# A Helical Minibinder for Barstar

The target is barstar, the barnase inhibitor from Actinomycetes.

Target sequence: MIDLQVRTELGDTVARGDRGFDWTQEFIDLDRSVYPLLSGVCAYLDTVFNQRQVPMLLEELDRLPEGRVLSEASRGEIRRLCSMVSERSHCYLWFVGD

Starting binder sequence: SDQNWSEEQIQRAEAEFTARFNAFAAELRRLAEAGEESEDALLKRVQRFFLENKKYAGNARVRRLMRRYQRIGLNLVRDHFAQ

Predicted complex (target, then binder):
Amino acid sequence: MIDLQVRTELGDTVARGDRGFDWTQEFIDLDRSVYPLLSGVCAYLDTVFNQRQVPMLLEELDRLPEGRVLSEASRGEIRRLCSMVSERSHCYLWFVGD
Amino acid sequence: SDQNWSEEQIQRAEAEFTARFNAFAAELRRLAEAGEESEDALLKRVQRFFLENKKYAGNARVRRLMRRYQRIGLNLVRDHFAQ
């Protein structure tokens, strides 16, 4: 299960998602040309997005097919954490591998 | 969270998963050298291998090993196509 966190540059966690999400076949099958950021998320490796990448990540979320790949609850958590990263310098969105 | 695995169970799982990954990595190298599959297709094979072997992820020490091997598998494909 992938956990969602906002961390500082020093690695301190300042926010967490409540639920995370399962890394599934639908996630693996994402077309990398359409979803360059989301397709980089791994089952057991961490993937980190900086403040400049947040707008692109949000656009990828908006492009996902309804009811596929990520639940609306998981999308909502990612959006809320992205908002925190956008508002605070030197914060990063972490997709923490299992 | 970690399961109540004994040291023997952890070591057995590590050995089993290592053997499965080594066989998979050898096949992955062969497929890359054959030149019949795209980089994207091979990366997806790596990711699928880890999904299919999710049962080993019940213990934190084994998960750390799985993390190391996932990086190795992805880099094996990426390094092949970077040349």
């Amino acid at each position: 299960m992938i956990d969602l966190q906002v961390r500082t540059e020093l690695g301190d966690t300042v926010a967490r998602g409540d639920r995370g999400f399962d890394w599934t076949q639908e996630f693996i099958d994402l077309d990398r040309s359409v979803y360059p950021l989301l397709s980089g998320v791994c089952a057991y490796l961490d993937t980190v997005f900086n403040q400049r990448q947040v707008p692109m990540l949000l656009e990828e979320l908006d492009r996902l097919p309804e009811g596929r790949v990520l639940s609306e609850a998981s999308r909502g958590e990612i959006r809320r954490l992205c908002s925190m990263v956008s508002e605070r310098s030197h914060c990063y969105l972490w997709f923490v591998g299992d | 969270s970690d399961q109540n695995w004994s040291e023997e169970q952890i070591q057995r799982a590590e050995a089993e998963f290592t053997a499965r990954f080594n066989a998979f990595a050898a096949e992955l190298r062969r497929l890359a050298e054959a030149g019949e599959e795209s980089e994207d297709a091979l990366l997806k094979r790596v990711q699928r291998f880890f999904l299919e072997n999710k049962k080993y992820a019940g213990n934190a020490r084994v998960r750390r090993l799985m993390r190391r091997y996932q990086r190795i598998g992805l880099n094996l494909v990426r390094d092949h196509f970077a040349q």

Every structure and every outcome described here was computed by a prediction model, and none has been tested at the bench.

## Q47I/R67H

The predicted outcome of Q47I/R67H is a loss of binding to the target, so the starting design remains the best design so far. Binder residue 47 lies on helix 2, where Q47 rests against W23 and I28 of the target. Binder residue 67 lies on helix 3, where the side chain of R67 hydrogen-bonds to the backbone of target Y44 and also touches Y44 and L45. In the variant, neither I47 nor H67 is placed with confidence. Both new side chains are less suited to polar contact at long reach, which may matter, but the two swaps came together and neither can be singled out.

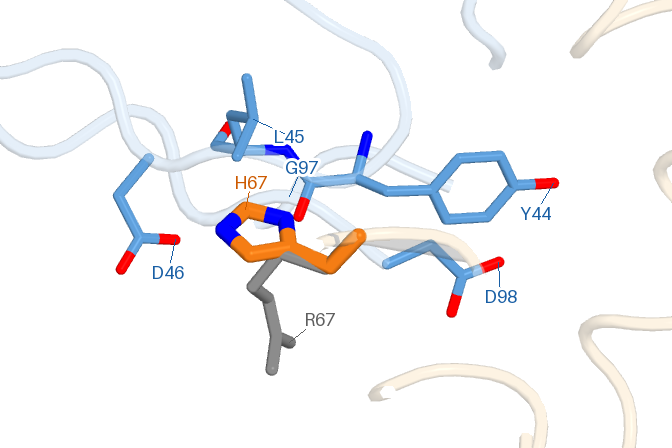
R67H, with the old side chain in gray, the new one in orange and target residues Y44, L45, D46, G97 and D98 in blue, the variant laid onto the earlier design's pose. Only one of the repeated predictions is pictured each time, with dashes for its possible hydrogen bonds; the text counts only contacts that most of the models share.

## R63N

R63N against the best design so far, in predicted binding: advantage to the best design so far, which is kept. R63 sits on helix 3 of the binder and forms a salt bridge with D98 of the target, lying close against it. N63 has no dependable position in the model. The likely reason is charge: asparagine is polar but neutral, so it cannot replace a salt bridge to an aspartate.

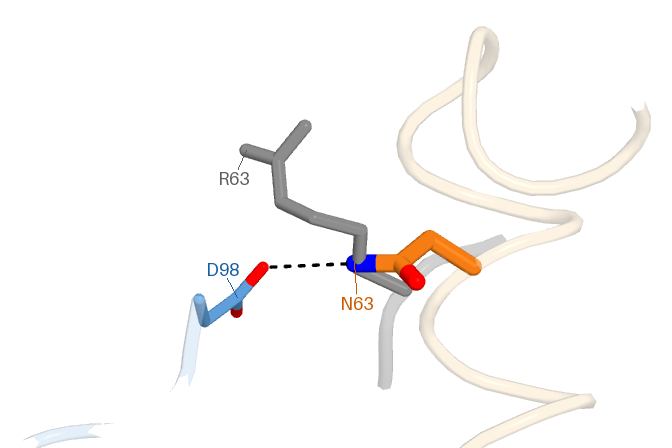
R63N beside target residue D98.

## L43M

Judged against the best design so far, L43M confers diminished predicted binding, and the variant is dropped. On helix 2, L43 only grazes R32 of the target, and the model cannot settle where M43 goes. One greasy side chain replaces another here, the new one more flexible. That flexibility may cost something, though so slight a contact offers little to explain the result.

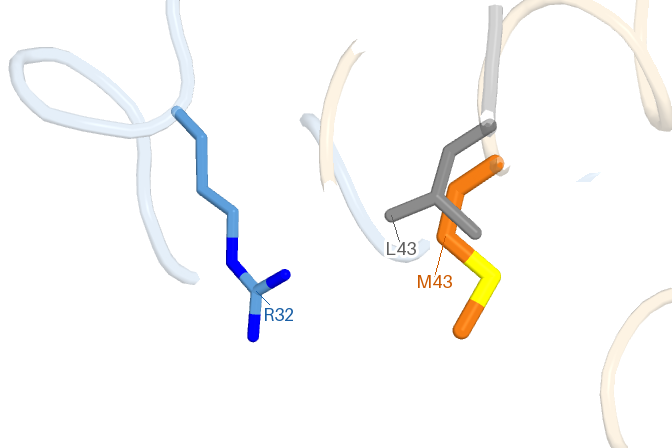
L43M beside target residue R32.

## K54G

K54G yields a binder that, compared to the best design so far, is predicted to grip the target less firmly; K54 stays. This residue lies further along helix 2, at the margin of the interface, where the lysine makes only glancing contact with target Y44. Glycine has no side chain with which to make even that contact, and its position is uncertain in the model. Since little is lost at the surface itself, the harm may come from within the binder: glycine tends to loosen a helix.

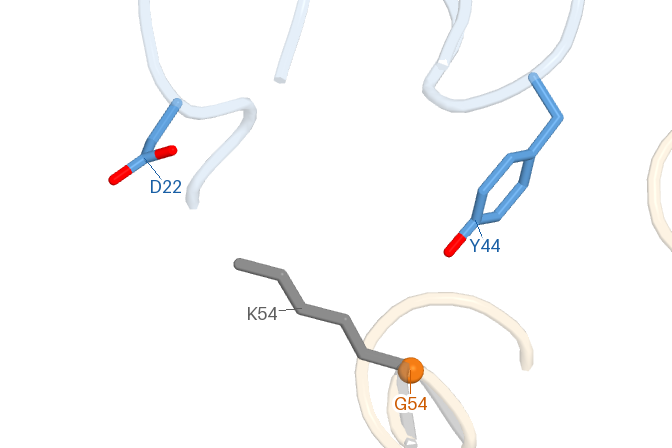
K54G near target residues D22 and Y44, the variant laid onto the earlier design's pose.

## R67Y

For R67Y, predicted binding deteriorates, and R67 is retained. This variant tests position 67 of the binder by itself. The arginine's hydrogen bond to the backbone of target Y44, and its contacts with Y44 and L45, give way to a tyrosine that the model does not place reliably. Tyrosine offers an aromatic ring but no positive charge, and the ring appears to be no substitute for arginine here, even with an aromatic residue of the target close by.

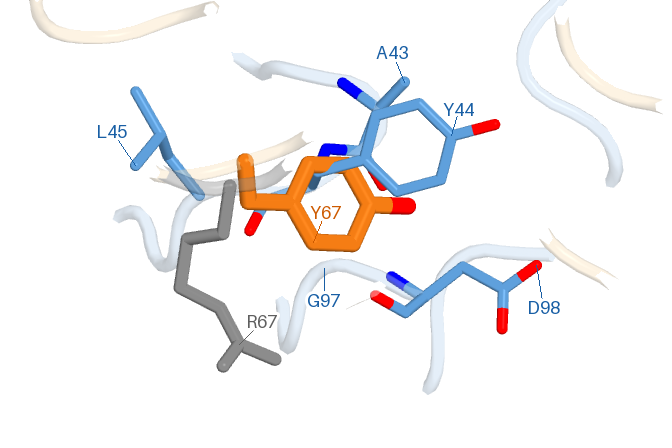
R67Y near target residues A43, Y44, L45, G97 and D98, the variant laid onto the earlier design's pose.

## L43R

The predicted outcome of L43R is a gain in binding to the target, and R43 is carried forward in the new best design so far. The contacts do not explain why. On helix 2, the new arginine comes near R32 of the target, which has the same charge, and the binder's own D40 now lies near target D31, another pair of like charges. Neither approach would be expected to help in itself, so the cause of the gain remains open.

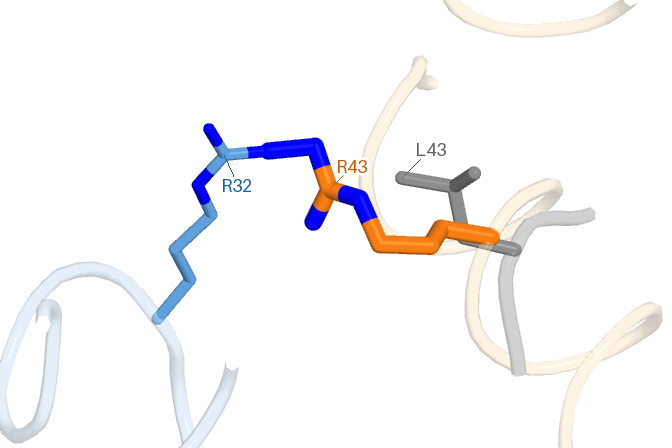
L43R beside target residue R32.

## A57V/Q70L

A57V/Q70L against the best design so far, in predicted binding: a large advantage to the best design so far, which stands. A57, on helix 2, is a small residue resting against target Y44. Q70, on helix 3, hydrogen-bonds through its side chain to the backbone of Y44 and touches both Y44 and L45. Neither replacement has a trustworthy position. Leucine cannot make the hydrogen bond that glutamine made, which probably contributes, but the extra bulk of V57 could also be at fault, and the pair cannot be separated.

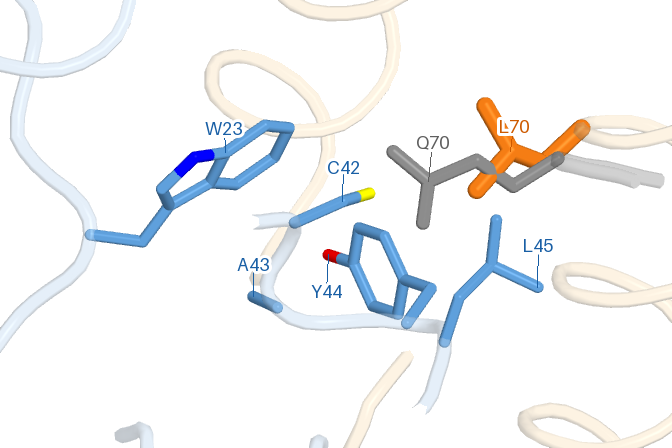
Q70L near target residues W23, C42, A43, Y44 and L45.

## R20A/R43K

Judged against the best design so far, R20A/R43K confers diminished predicted binding, and both arginines stay. R20, on helix 1, has no lasting contact with the target, and neither does A20. On helix 2, R43 lies near target R32, while K43 has no steady contact at all; the approach of binder D40 to target D31 also disappears. Lysine keeps the positive charge, so if position 43 is responsible, charge alone is probably not what makes arginine useful there. The accompanying R20A leaves that unproven.

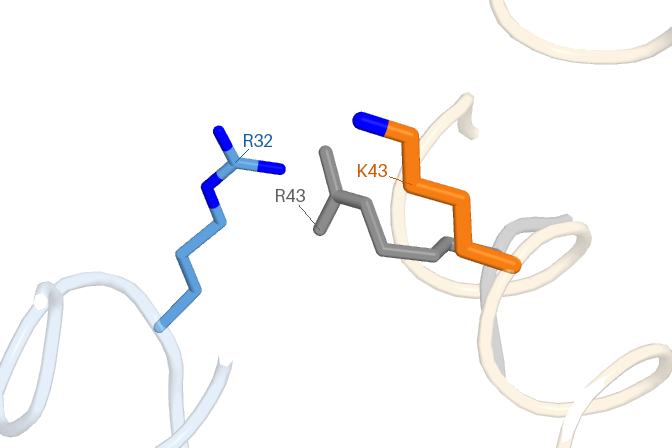
R43K beside target residue R32.

## D40Y

D40Y yields a binder that, compared to the best design so far, is predicted to grip the target far less firmly, so D40 is kept. The aspartate, on helix 2, sits near target D31, a neighbor of like charge. Removing that charge might have been expected to bring relief, yet Y40 has no clear position in the model. Tyrosine is much larger than aspartate, and its bulk may be hard to accommodate against this part of the target.

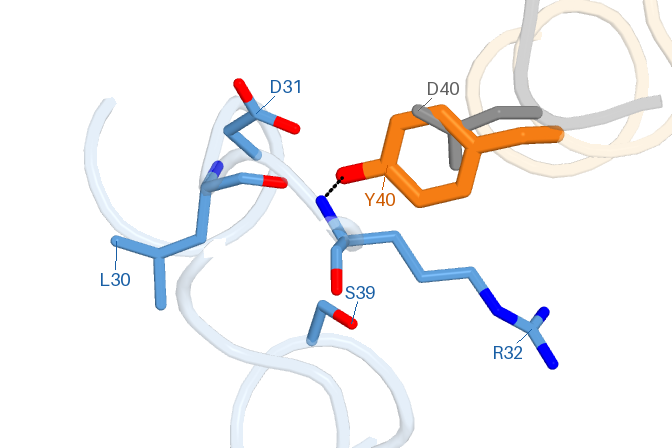
D40Y near target residues L30, D31, R32 and S39.

## Q47M

For Q47M, predicted binding deteriorates, and Q47 remains. This time the new side chain is well placed: on helix 2, M47 rests against target W23 and I28, just as Q47 did. Around it, binder D40 gains contact with target R32 and L51 with W23, while Q70 loses its contact with L45. The count of contacts therefore does not account for the result. Methionine does give up the polar amide of glutamine, which may be worth more here than added greasiness.

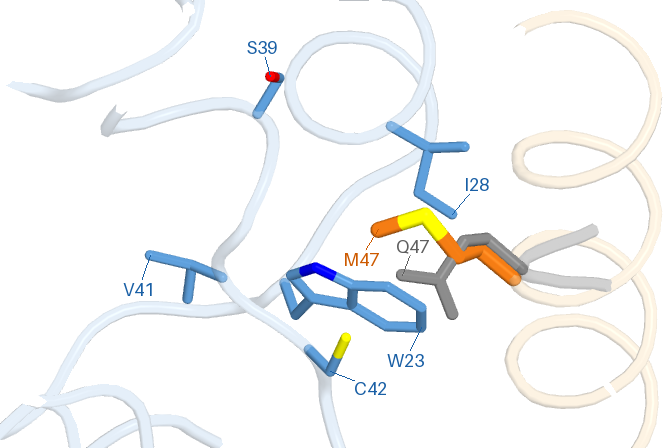
Q47M near target residues W23, I28, S39, V41 and C42.

## Q47N

The predicted outcome of Q47N is a gain in binding to the target, and N47 joins R43 in the new best design so far. Asparagine has the same amide group as glutamine on a shorter side chain. It still touches target W23 and I28, while Q70, over on helix 3, loses its contact with Y44. Nothing in these contacts accounts for the gain directly; a shorter polar side chain may simply fit better between the helix and the target.

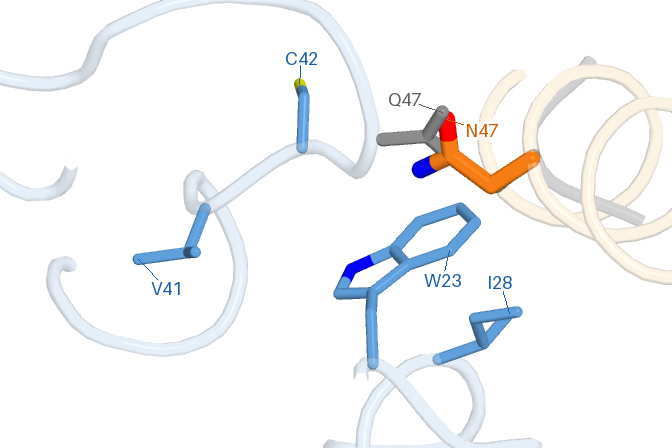
Q47N near target residues W23, I28, V41 and C42.

## N47K

N47K against the best design so far, in predicted binding: a large advantage to the best design so far, and N47 stays. K47 keeps the contacts with target W23 and I28 and adds a side-chain hydrogen bond to the backbone of S39. In the best design so far, however, that same backbone is bonded by binder R43, which now loses its hold. Elsewhere, R67 gains a hydrogen bond to the backbone of G97, and Q70 touches Y44 again. One bond to S39 seems to have been traded for another, which does not explain so large a drop; the length and charge of lysine may be unwelcome here.

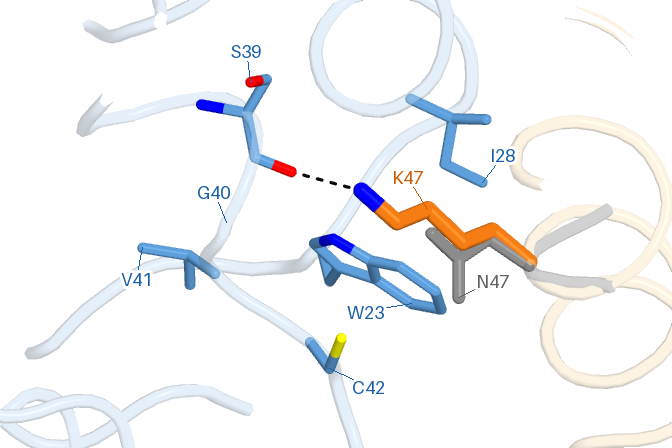
N47K near target residues W23, I28, S39, G40, V41 and C42.

## M66G

Judged against the best design so far, M66G confers greatly diminished predicted binding, and M66 is kept. On helix 3, the methionine lies against the ring of target Y44, whereas G66 scarcely reaches it. The disturbance spreads to its neighbors: R63 loses its salt bridge with target D98, and R67 its hydrogen bond to the backbone of Y44. Q70 gains contact with Y44, evidently too little to compensate. Losing the whole side chain probably removes greasy contact that helps hold this helix in place.

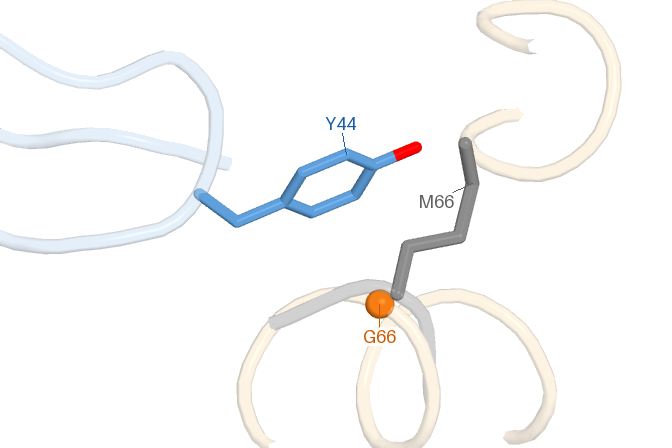
M66G beside target residue Y44.

## L51Y

L51Y yields a binder that, compared to the best design so far, is predicted to grip the target far less firmly, so L51 stays. On helix 2, the leucine touches target Q25 and I28. Y51 keeps both and adds T24, yet the design fares much worse. More contact is evidently not the same as better contact: the larger ring may crowd a space that leucine fills comfortably.

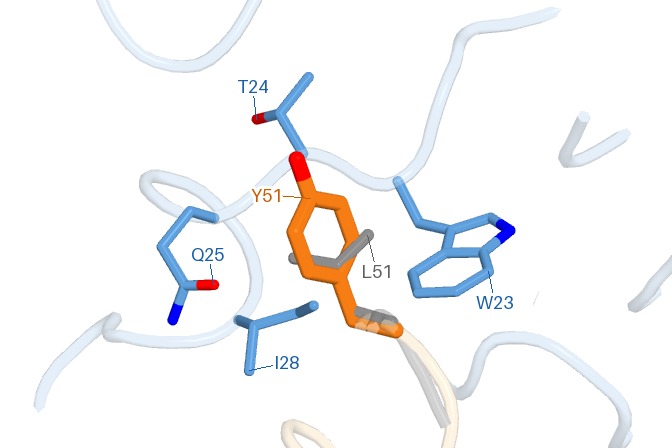
L51Y near target residues W23, T24, Q25 and I28.

## R71L

For R71L, predicted binding deteriorates sharply, and R71 is retained. Near the end of the interface on helix 3, the arginine lies along target L45. A leucine might look like a natural partner for another leucine, but the model finds no settled place for L71. The shorter side chain has probably lost the reach, and certainly the charge, that arginine brought to this position.

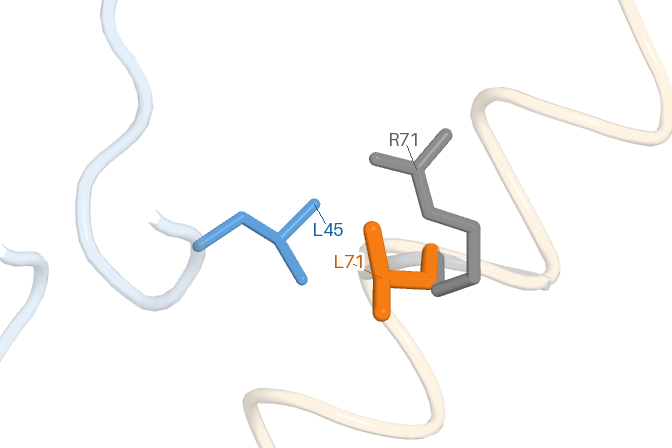
R71L beside target residue L45, the variant laid onto the earlier design's pose.

## E39Y/N75D

The predicted outcome of E39Y/N75D is a gain in binding to the target, and both swaps enter the new best design so far. On helix 2, E39 forms a salt bridge with target R32; Y39 gives that up and lies against the same arginine. Next to it, the side chain of D40 gains a hydrogen bond to the backbone of R32. Residue 75, on helix 3, has no steady contact with the target before or after. An aromatic ring can sit well against an arginine, which may explain the gain, though the two swaps were never tried apart.

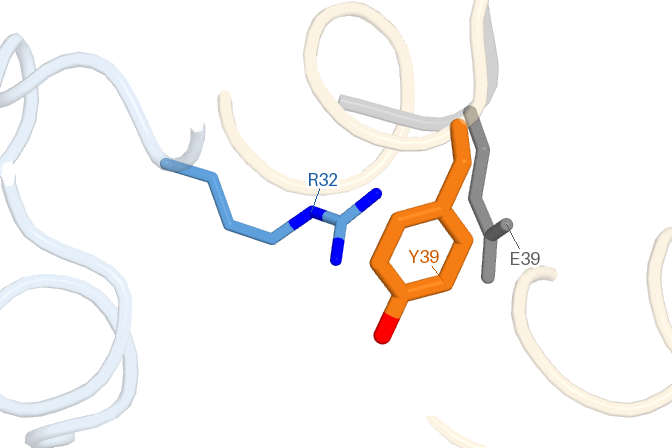
E39Y beside target residue R32.

## R43Y

R43Y against the best design so far, in predicted binding: advantage to the best design so far, which keeps R43. The arginine lies near target R32, of like charge, but its side chain also hydrogen-bonds to the backbone of S39. Y43 lies against R32 and loses the bond to S39, and binder D40 loses its own bond to the backbone of R32. The lost hydrogen bonds probably outweigh the relief of like charges and the new aromatic contact.

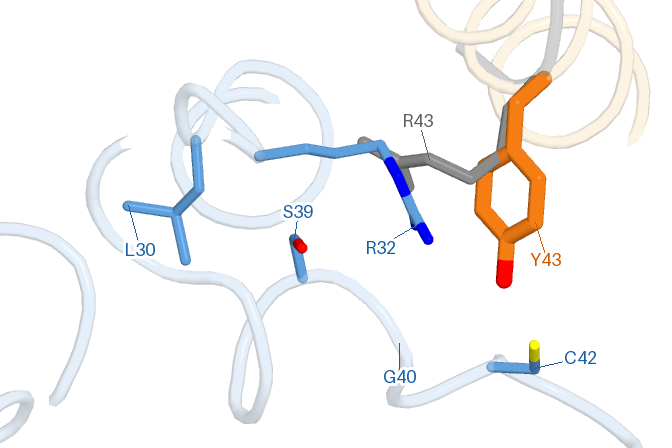
R43Y near target residues L30, R32, S39, G40 and C42.

## The best design overall

The best design overall is the one that carries E39Y, L43R, Q47N and N75D. It is predicted to bind far better than the starting design, and its interface is modelled with confidence.

Final binder sequence: SDQNWSEEQIQRAEAEFTARFNAFAAELRRLAEAGEESYDALRKRVNRFFLENKKYAGNARVRRLMRRYQRIGLDLVRDHFAQ

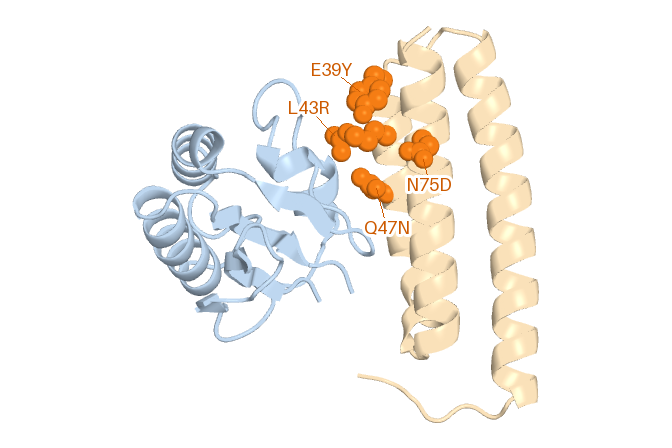
The whole final complex, with the target in pale blue, the binder in pale orange and the side chains that differ from the start as orange spheres.

## What barstar wants from a binder

The predictions favor two helices with different tasks. Helix 3 grips the stretch around target Y44 and L45. There they favor arginine at 63, to pair with D98; methionine at 66, against Y44; and arginine at 67 and 71, where the uncharged replacements tried alone, tyrosine and leucine, fared worse. Glutamine at 70 and alanine at 57, on helix 2, are best left alone, although their replacements failed only as a pair.

Helix 2 covers target residues from W23 to R32 and reaches S39. At 47, a short, neutral, polar asparagine is preferred to glutamine, methionine or lysine. At 51, leucine is preferred to the bulkier tyrosine. At 43, arginine surpasses leucine and tyrosine, and probably lysine, most plausibly through its bond to the backbone of S39. Aspartate at 40 should stay, despite lying near D31. Tyrosine at 39 looks promising against R32, with the reservation that it arrived together with N75D.

What to avoid follows from the same evidence: glycine within the helices, large side chains where a small or medium one already fits, and greasy replacements for polar residues that bond to the target's backbone. Nor should a design be judged by its number of contacts, or a nearby like charge be removed on principle, since both guides misled here.